# Designing a minibinder for a hemerythrin HHE domain protein

The target is a hemerythrin HHE cation binding domain-containing protein from Moraxellaceae.

Target sequence: MNLIEALNQSHKNIRSLGEKLANCADTEQQLALFAELWQQFFLHEHAEEQIAFQLMVKKDISNQQFTDKTLQYAVDEHHYFEQFVENIALMPPNRPECYKLMQELVLQLDSHMKHEEAYIFPRLTEQLNDEQNERLTAQYLHALKLK

Starting binder sequence: PLFEEFLRRFRRLYRFLKSNSASDREIRFLLIQFLFEFWATAGFFGNPGDEEEDEEIIEFLERLLRR

Predicted structure:
């Protein structure tokens, strides 16, 4: 498995949790699914910034302005999602608005992941040799684990 | 009793993470995950609590998360 495949697998897993959440009527299970979804997404976005985005900033000499803006947009969205989830976490889950906000976040995460797949991942693919890909993939997969 | 025990666990974890140079983003992430655990164990699923007590708890958690 290479780095791009690992990143895409994280996106697939997060989408799967989002679909389960959207089809779940039980409030206790809704909270459990959302907590798992946010854990996977946060660990993914944090590792993505530290490993993939850091590489792209250092290597893109010829089009640095485009790369900087594209990556900054993604990072800004990561911070926005973190605030969005904080607001959800401060809300008792038995309120109907809580589940509606969870679903809204999932839709926004999907749009965000599509943007990364279209505009970031192809450029990252261009910048990796085999040794870097193997090493960074291992680091990324390790960072997805708690602790 | 359950909420107080939860807060003691939160405070202990917060101090540990600060002592180990965790970033504010990482600390907030872990506090949020502990908030989800609090809601799951406190039984707020379909049983409306005392509104005044709920508001006090929410205000305290908001203050904790902002700092």
């Amino acid at each position: 498995m290479n780095l791009i495949e690992a990143l895409n697998q994280s996106h697939k897993n997060i989408r799967s949790l989002g679909e389960k959440l959207a089809n779940c009527a039980d409030t206790e299970q809704q909270l459990a699914l959302f907590a798992e979804l946010w854990q996977q997404f946060f660990l993914h976005e944090h590792a993505e910034e530290q490993i993939a985005f850091q590489l792209m900033v250092k290597k893109d000499i010829s089009n640095q302005q485009f790369t900087d803006k594209t990556l900054q947009y993604a990072v800004d969205e990561h911070h926005y999602f973190e605030q969005f989830v904080e607001n959800i976490a401060l809300m008792p889950p038995n309120r109907p608005e809580c589940y509606k906000l969870m679903q809204e976040l999932v839709l926004q995460l999907d749009s965000h992941m599509k943007h990364e797949e279209a505009y970031i991942f192809p450029r990252l693919t261009e910048q990796l040799n085999d040794e870097q890909n193997e090493r960074l993939t291992a680091q990324y997969l390790h960072a997805l684990k708690l602790k | 009793p359950l909420f107080e025990e939860f807060l003691r666990r939160f405070r202990r974890l917060y101090r540990f993470l600060k002592s180990n140079s965790a970033s504010d983003r990482e600390i907030r992430f872990l506090l949020i995950q502990f908030l989800f655990e609090f809601w799951a164990t406190a039984g707020f699923f379909g049983n409306p609590g005392d509104e005044e007590e709920d508001e006090e708890i929410i205000e305290f958690l908001e203050r904790l998360l902002r700092r």

All structures and outcomes here are computational predictions, and no change in binding has been measured.

## Helix 2 and the loop that follows

Problem: How does R25T+I32L+F36L+E62M compare with the starting design, the first incumbent?

Solution: It is strongly disfavored by the calculation and is dropped. In the incumbent, binder Arg25 forms salt bridges with target Glu45, Glu49 and Glu82, while binder Phe36 lies among target Leu31, Phe34, Ala35, Val85 and Ala89. Threonine lacks the charge and leucine the broad ring, which may explain the result. The mutant has no reliably modelled placement, however, so its contacts cannot be read.

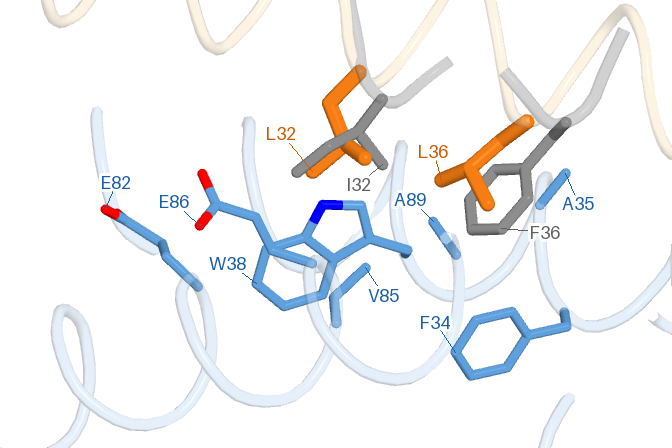
F36L and I32L near target Phe34, Ala35, Val85, Glu86 and Ala89, with old side chains gray, new ones orange and target residues blue. Here and below, any dashes link polar atoms that lie close in one sampled model; the description keeps to bonds found in a majority of the models.

Problem: What happens with F44Q+G46T+L65F, in the binder's loop and helix 3?

Solution: The calculation has no real preference, so the incumbent stays. Binder position 44 loses its backbone hydrogen bond to target Asn94, and neither new loop residue holds a lasting contact. Binder Phe65 meets target Glu86 but leaves Leu90. Binder Phe45 also withdraws from target Thr27, Glu28 and Leu31, suggesting that these loop contacts contribute little.

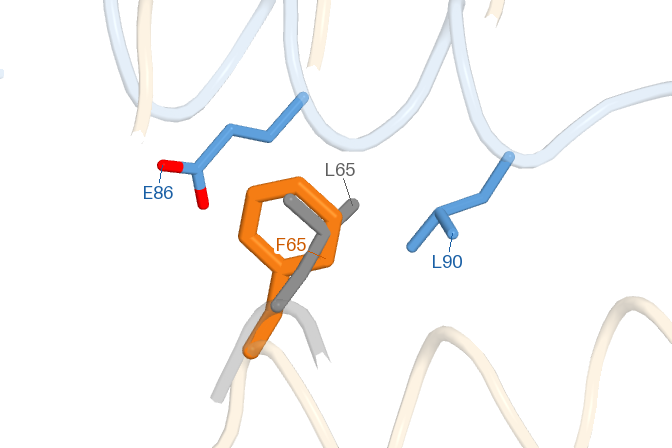
L65F beside target Glu86 and Leu90.

Problem: How does L35V+W39F+F45G+L65F fare?

Solution: This design is favored by the calculation and becomes the incumbent. Binder Trp39 hydrogen-bonds to the backbone of target Ala89 and covers Met91, Pro92 and Pro93, whereas phenylalanine keeps only Pro93. The binder's Val35, Gly45 and Phe65 merely graze the target. Elsewhere, binder Arg25 settles against target Phe42, His46 and Glu82. Less bulk around the loop may let helix 2 seat better, but no single mutation can be credited.

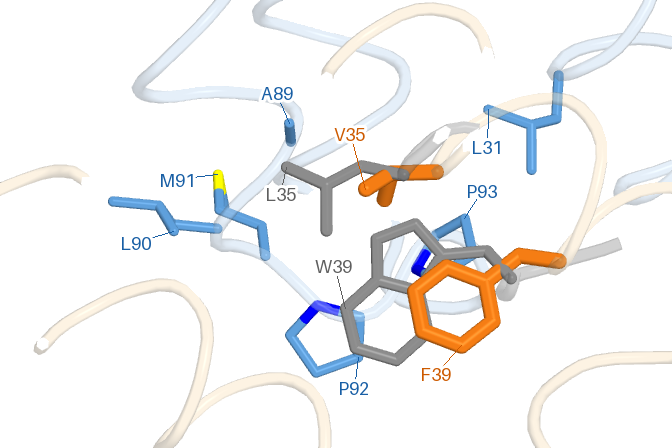
W39F and L35V near target Ala89, Met91, Pro92 and Pro93.

Problem: What does F44V+E62R do at the binder's loop and helix 3?

Solution: The calculation favors the pair, and both mutations are carried forward. Binder Phe44 rests on target Pro92, Pro93 and Asn94. Valine leaves Pro92, reaches target Thr27 and makes a backbone hydrogen bond to target Glu28. Binder Arg62 retains glutamate's contact with target Leu90 and adds a hydrogen bond to its backbone. A long, positive hydrogen-bond donor plausibly suits this acidic surface better than a carboxylate.

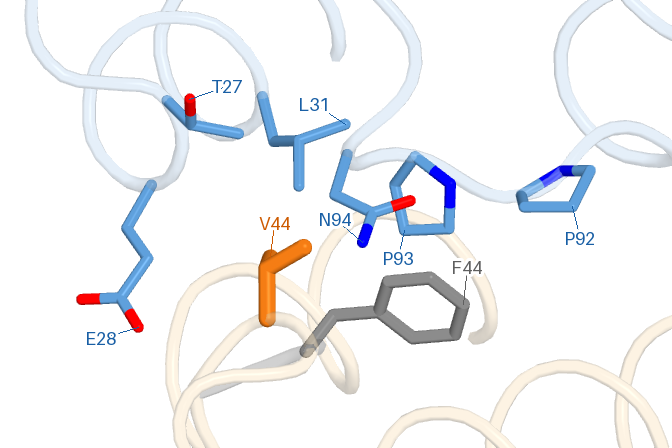
F44V among target Thr27, Glu28, Pro92, Pro93 and Asn94.

## Helix 3 and the C-terminal residue

Problem: Do the conservative mutations E37Q+I58L change the prediction?

Solution: They leave it about level, and neither is kept. Binder position 37 only brushes target Ala35, with or without its charge. Binder Leu58 lies against target Leu90, Met91 and Pro92 just as isoleucine does, so this nonpolar patch appears to accept either isomer.

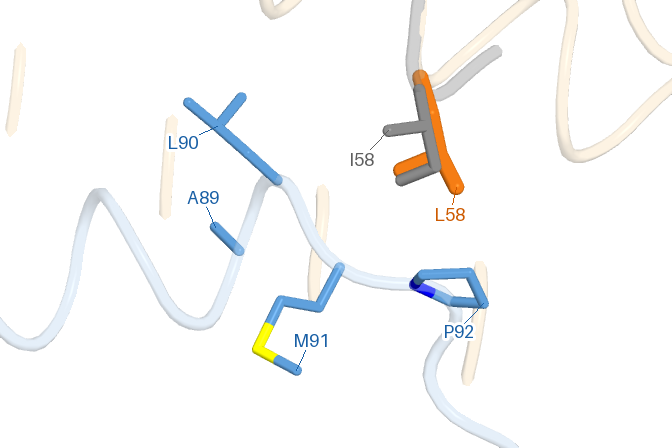
I58L against target Leu90, Met91 and Pro92.

Problem: What follows from V44F+E59A+R67Q, which restores the original residue at binder position 44?

Solution: The design is neither favored nor disfavored, and the incumbent remains. Binder Phe44 keeps target Pro93 and Asn94 but loses Thr27 and Glu28. Binder position 59 has no stable contact in either form. Binder Gln67 gives up arginine's hydrogen bond to target Gln83 and salt bridge with Glu86. Both Val44 and Arg67 of the binder therefore seem dispensable, hinting that its Arg62 matters more to the preceding gain.

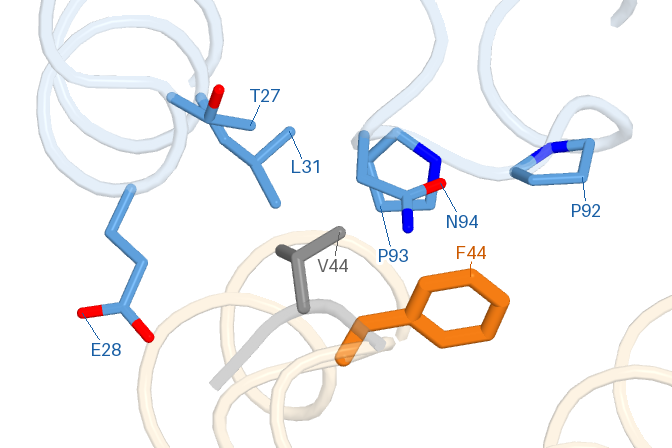
V44F near target Thr27, Glu28, Pro93 and Asn94.

Problem: Where does R25E+Q33H+I58F+R67L stand against the incumbent?

Solution: The calculation disfavors it heavily. Binder Glu25 hydrogen-bonds to target His46, but loses arginine's salt bridges and brings a negative charge close to target Glu82. Binder His33 lacks glutamine's hydrogen bond to the backbone of target Ala35. Binder Phe58 extends to target Pro93, while binder Leu67 disengages. The charge reversal is the likeliest cause, though it is not tested alone.

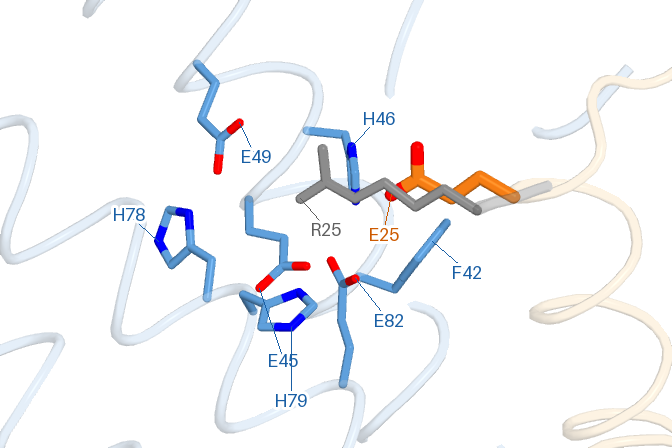
R25E facing target Glu45, His46, Glu49 and Glu82.

Problem: How does the calculation treat L30F+A40N+I58V+R67T?

Solution: It disfavors the set, which is discarded. Binder Phe30 makes firmer contact with target Leu146, but other contacts thin out. Binder Ala40 fits against target Leu31 and Ala32, which the larger, polar asparagine only skims. Binder Val58 keeps target Leu90 but falls short of Met91 and Pro92, and binder Thr67 holds no contact. Poorer nonpolar packing is a reasonable explanation.

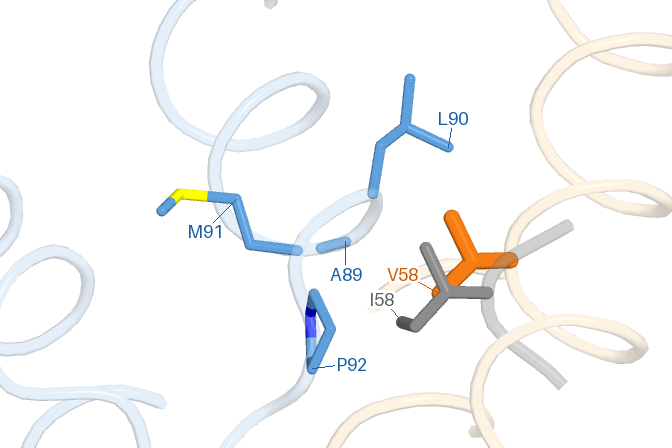
I58V near target Leu90, Met91 and Pro92.

Problem: What is the outcome of R28K+D54T+I58L?

Solution: Favored by the calculation, this design takes over as the incumbent. Binder Lys28 preserves the salt bridge with target Glu86 and also lays its side chain against that residue. Binder Thr54 sheds aspartate's negative charge and lightly touches target Pro93. Binder Leu58 keeps the same partners as isoleucine. Since I58L already appears in a neutral design, the gain may come from the other mutations, although these small contact changes do not settle it.

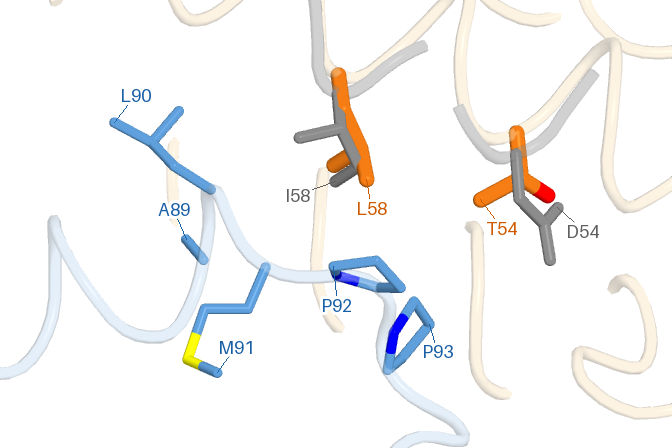
I58L and D54T beside target Leu90, Met91, Pro92 and Pro93.

## The nonpolar face and helix 1

Problem: What do the alanine mutations R8A+I32A+L61A do across the binder's three helices?

Solution: The calculation is indifferent to them, so they are not adopted. Binder position 8 has no lasting target contact, and position 61 remains marginal to target Leu90. Binder Ala32 gives up isoleucine's close fit against target Glu86 and Ala89, and binder Lys28 loses its salt bridge. Binder Val35 moves onto target Ala89, perhaps compensating. Position 32 is central in the binder's interface, yet seems not to need bulk.

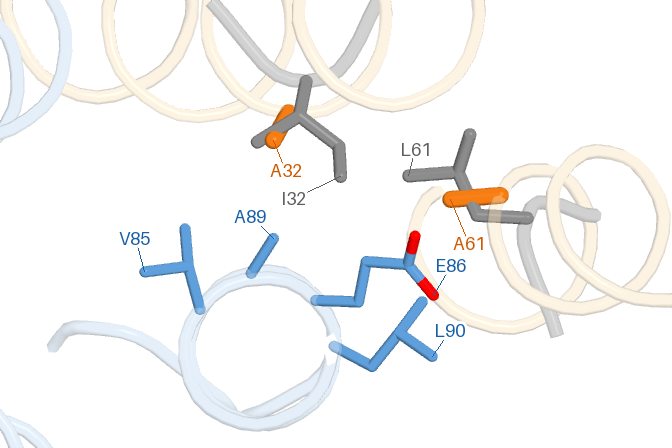
I32A and L61A near target Val85, Glu86, Ala89 and Leu90.

Problem: How is F29T+E51F+L58Y+R67M judged?

Solution: It is disfavored by a wide margin. Binder Phe29 spans target Trp38, Gln39, Phe42 and Leu146, whereas threonine reaches only Trp38 and Phe42. Binder Tyr58 extends to target Pro93 as binder Phe39 and Val44 lose it, which suggests crowding. The binder's Phe51 and Met67 find no stable partner. Removing the ring from an aromatic patch and overfilling binder position 58 could both contribute.

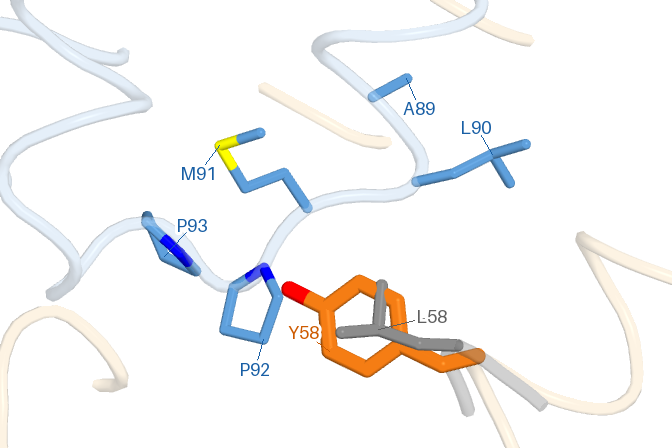
L58Y alongside target Leu90, Met91, Pro92 and Pro93.

Problem: What comes of replacing a pair of binder phenylalanines through F39I+F65K?

Solution: The calculation disfavors the exchange, and the incumbent holds. Binder Ile39 keeps target Pro93 and adds Leu31. Binder Lys65 keeps target Glu86 and Leu90 and adds a hydrogen bond to Asn87. These contacts do not explain the decline. Flat rings may cover the proline and leucine better, or may support the binder's own fold.

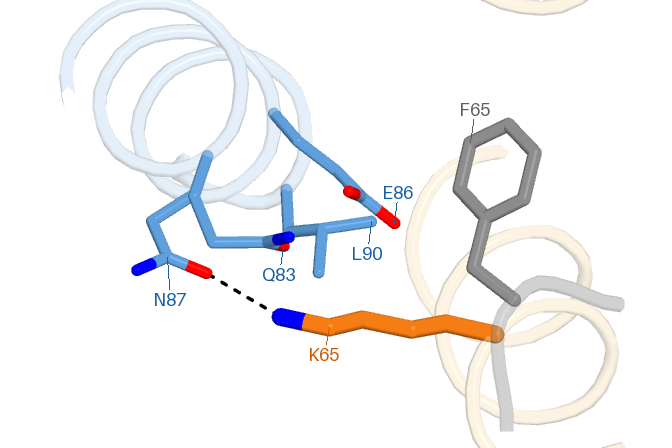
F65K near target Glu86, Asn87 and Leu90.

Problem: Does R8A+R9Q, in the binder's helix 1, make a difference?

Solution: The prediction is essentially unmoved, and the arginines stay. Neither binder position engages the target consistently, before or after mutation. Positive charge away from the interface appears to offer little, even against an acidic site.

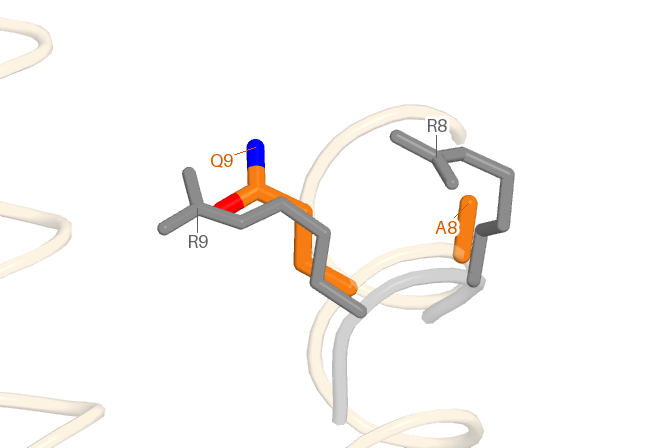
R8A and R9Q, with no target residue close enough to be drawn.

## The acidic patch and the proline loop

Problem: How does the incumbent compare with R25Y+E26Y+A40F+R62E?

Solution: The mutant is sharply disfavored by the calculation. Binder Tyr25 loses the salt bridges and only skims target Phe42, His46 and Glu82. Binder Tyr26 trades target His46 for a hydrogen bond to the backbone of Lys147, and binder Phe40 shifts from target Leu31 toward Glu28. Binder Glu62 loses the hydrogen bond to target Leu90. The added rings apparently cannot replace the arginines' polar interactions.

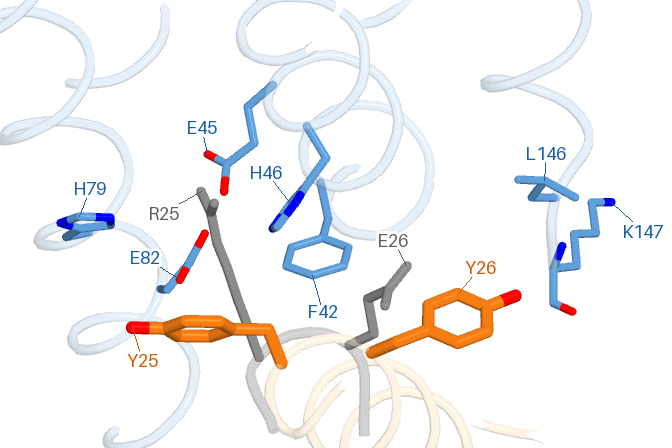
R25Y and E26Y near target Phe42, Glu45, His46, Glu82 and Lys147.

Problem: What is predicted for F39V+G43W+R62V?

Solution: The calculation strongly disfavors this combination. Binder Gly43 makes a backbone hydrogen bond to target Glu28, while tryptophan instead lies across target Pro92, Pro93 and Asn94. Binder Val39 still touches Pro93, but binder Ala40 and Val44 lose contacts, suggesting a displaced loop. Binder Val62 meets target Leu90 without arginine's hydrogen bond. New polar contacts from binder Arg66 to target Glu86 and Asn87 do not rescue the design.

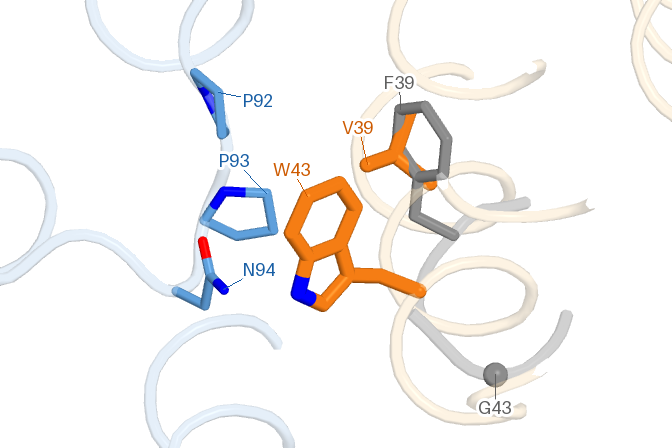
G43W and F39V near target Pro92, Pro93 and Asn94, with the old binder laid onto the new pose.

Problem: How do the nonpolar replacements R25I+G45L+T54M fare?

Solution: They are disfavored by the calculation. Of arginine's partners, binder Ile25 retains only target Phe42. Binder Leu45 reaches target Glu28, Pro93 and Asn94, and binder Met54 rests on Pro93, while binder Val44 loses target Thr27 and Pro93. The new packing seems to displace existing contacts without making up for the missing salt bridges.

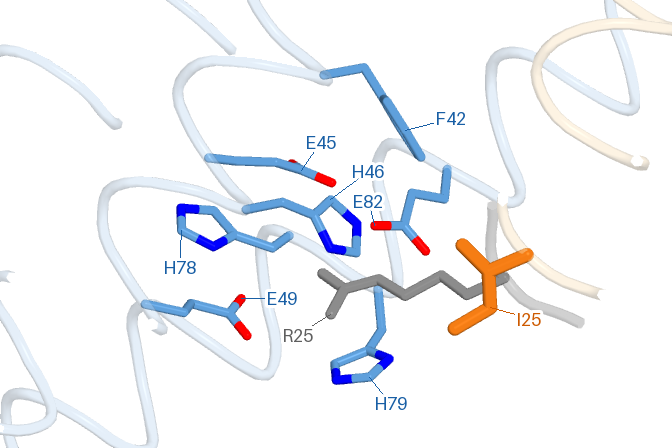
R25I facing target Phe42, Glu45, Glu49 and Glu82.

Problem: What is the effect of R25Q+F65E+R67K?

Solution: The design is heavily disfavored, and the incumbent stands. Binder Gln25 touches target Phe42 and hydrogen-bonds to His46 but forms no salt bridge. Binder Glu65 replaces a ring against target Leu90 with a negative charge near Glu82 and Glu86, and binder Lys67 disengages. The binder shifts, separating its Phe29 from target Trp38 and its Gln33 from target Ala35 and Gln39. Lost attraction and added repulsion probably act together.

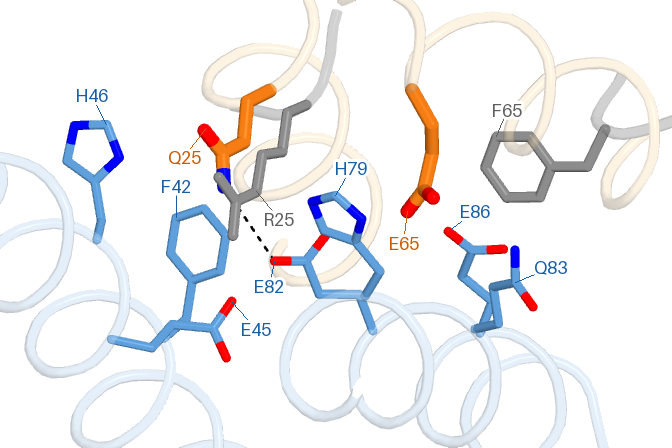
R25Q and F65E near target Phe42, Glu45, His46, Glu82 and Glu86.

## What the target wants from a binder

The best design carries R28K+L35V+W39F+F44V+F45G+D54T+I58L+E62R+L65F. The calculation strongly favors it over the start and models its interface with confidence.

Final binder sequence: PLFEEFLRRFRRLYRFLKSNSASDREIKFLLIQFVFEFFATAGVGGNPGDEEETEEILEFLRRLFRR

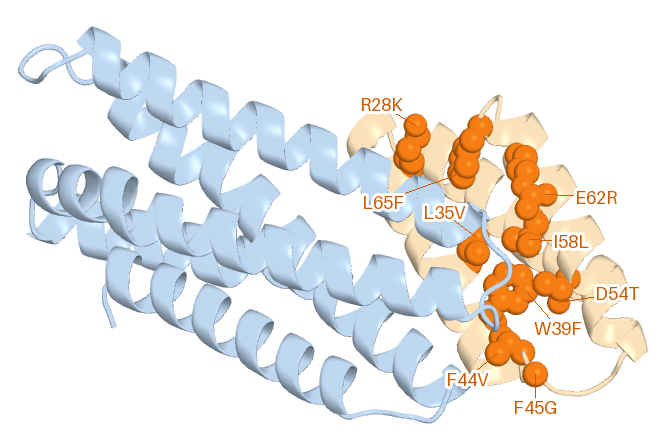
The whole final complex, with the target pale blue, the binder pale orange and side chains that differ from the start as orange spheres.

The predictions most consistently favor arginine at binder position 25, facing target Glu45, Glu49 and Glu82. Every design that replaces it is disfavored, although each carries other mutations too. They also favor keeping binder Phe29 by target Trp38 and Phe42, Phe36 by target Phe34 and Val85, and Gln33 at the backbone of target Ala35, though each is changed in only one design.

Around target Glu86 and Leu90, the preferred binder has Lys28, Arg62 and Phe65. Near the target's Pro92 and Pro93, it has Phe39 and a medium aliphatic residue at 58, with small residues at 40, 43 and 45 leaving room around its own loop. Binder positions 8, 9, 32, 37, 44, 59, 61 and 67 tolerate at least some change.

The predictions argue against negative charge facing the target's glutamates, rings at binder position 58, and added bulk around the binder's loop. Extra contacts alone do not reliably improve predicted binding.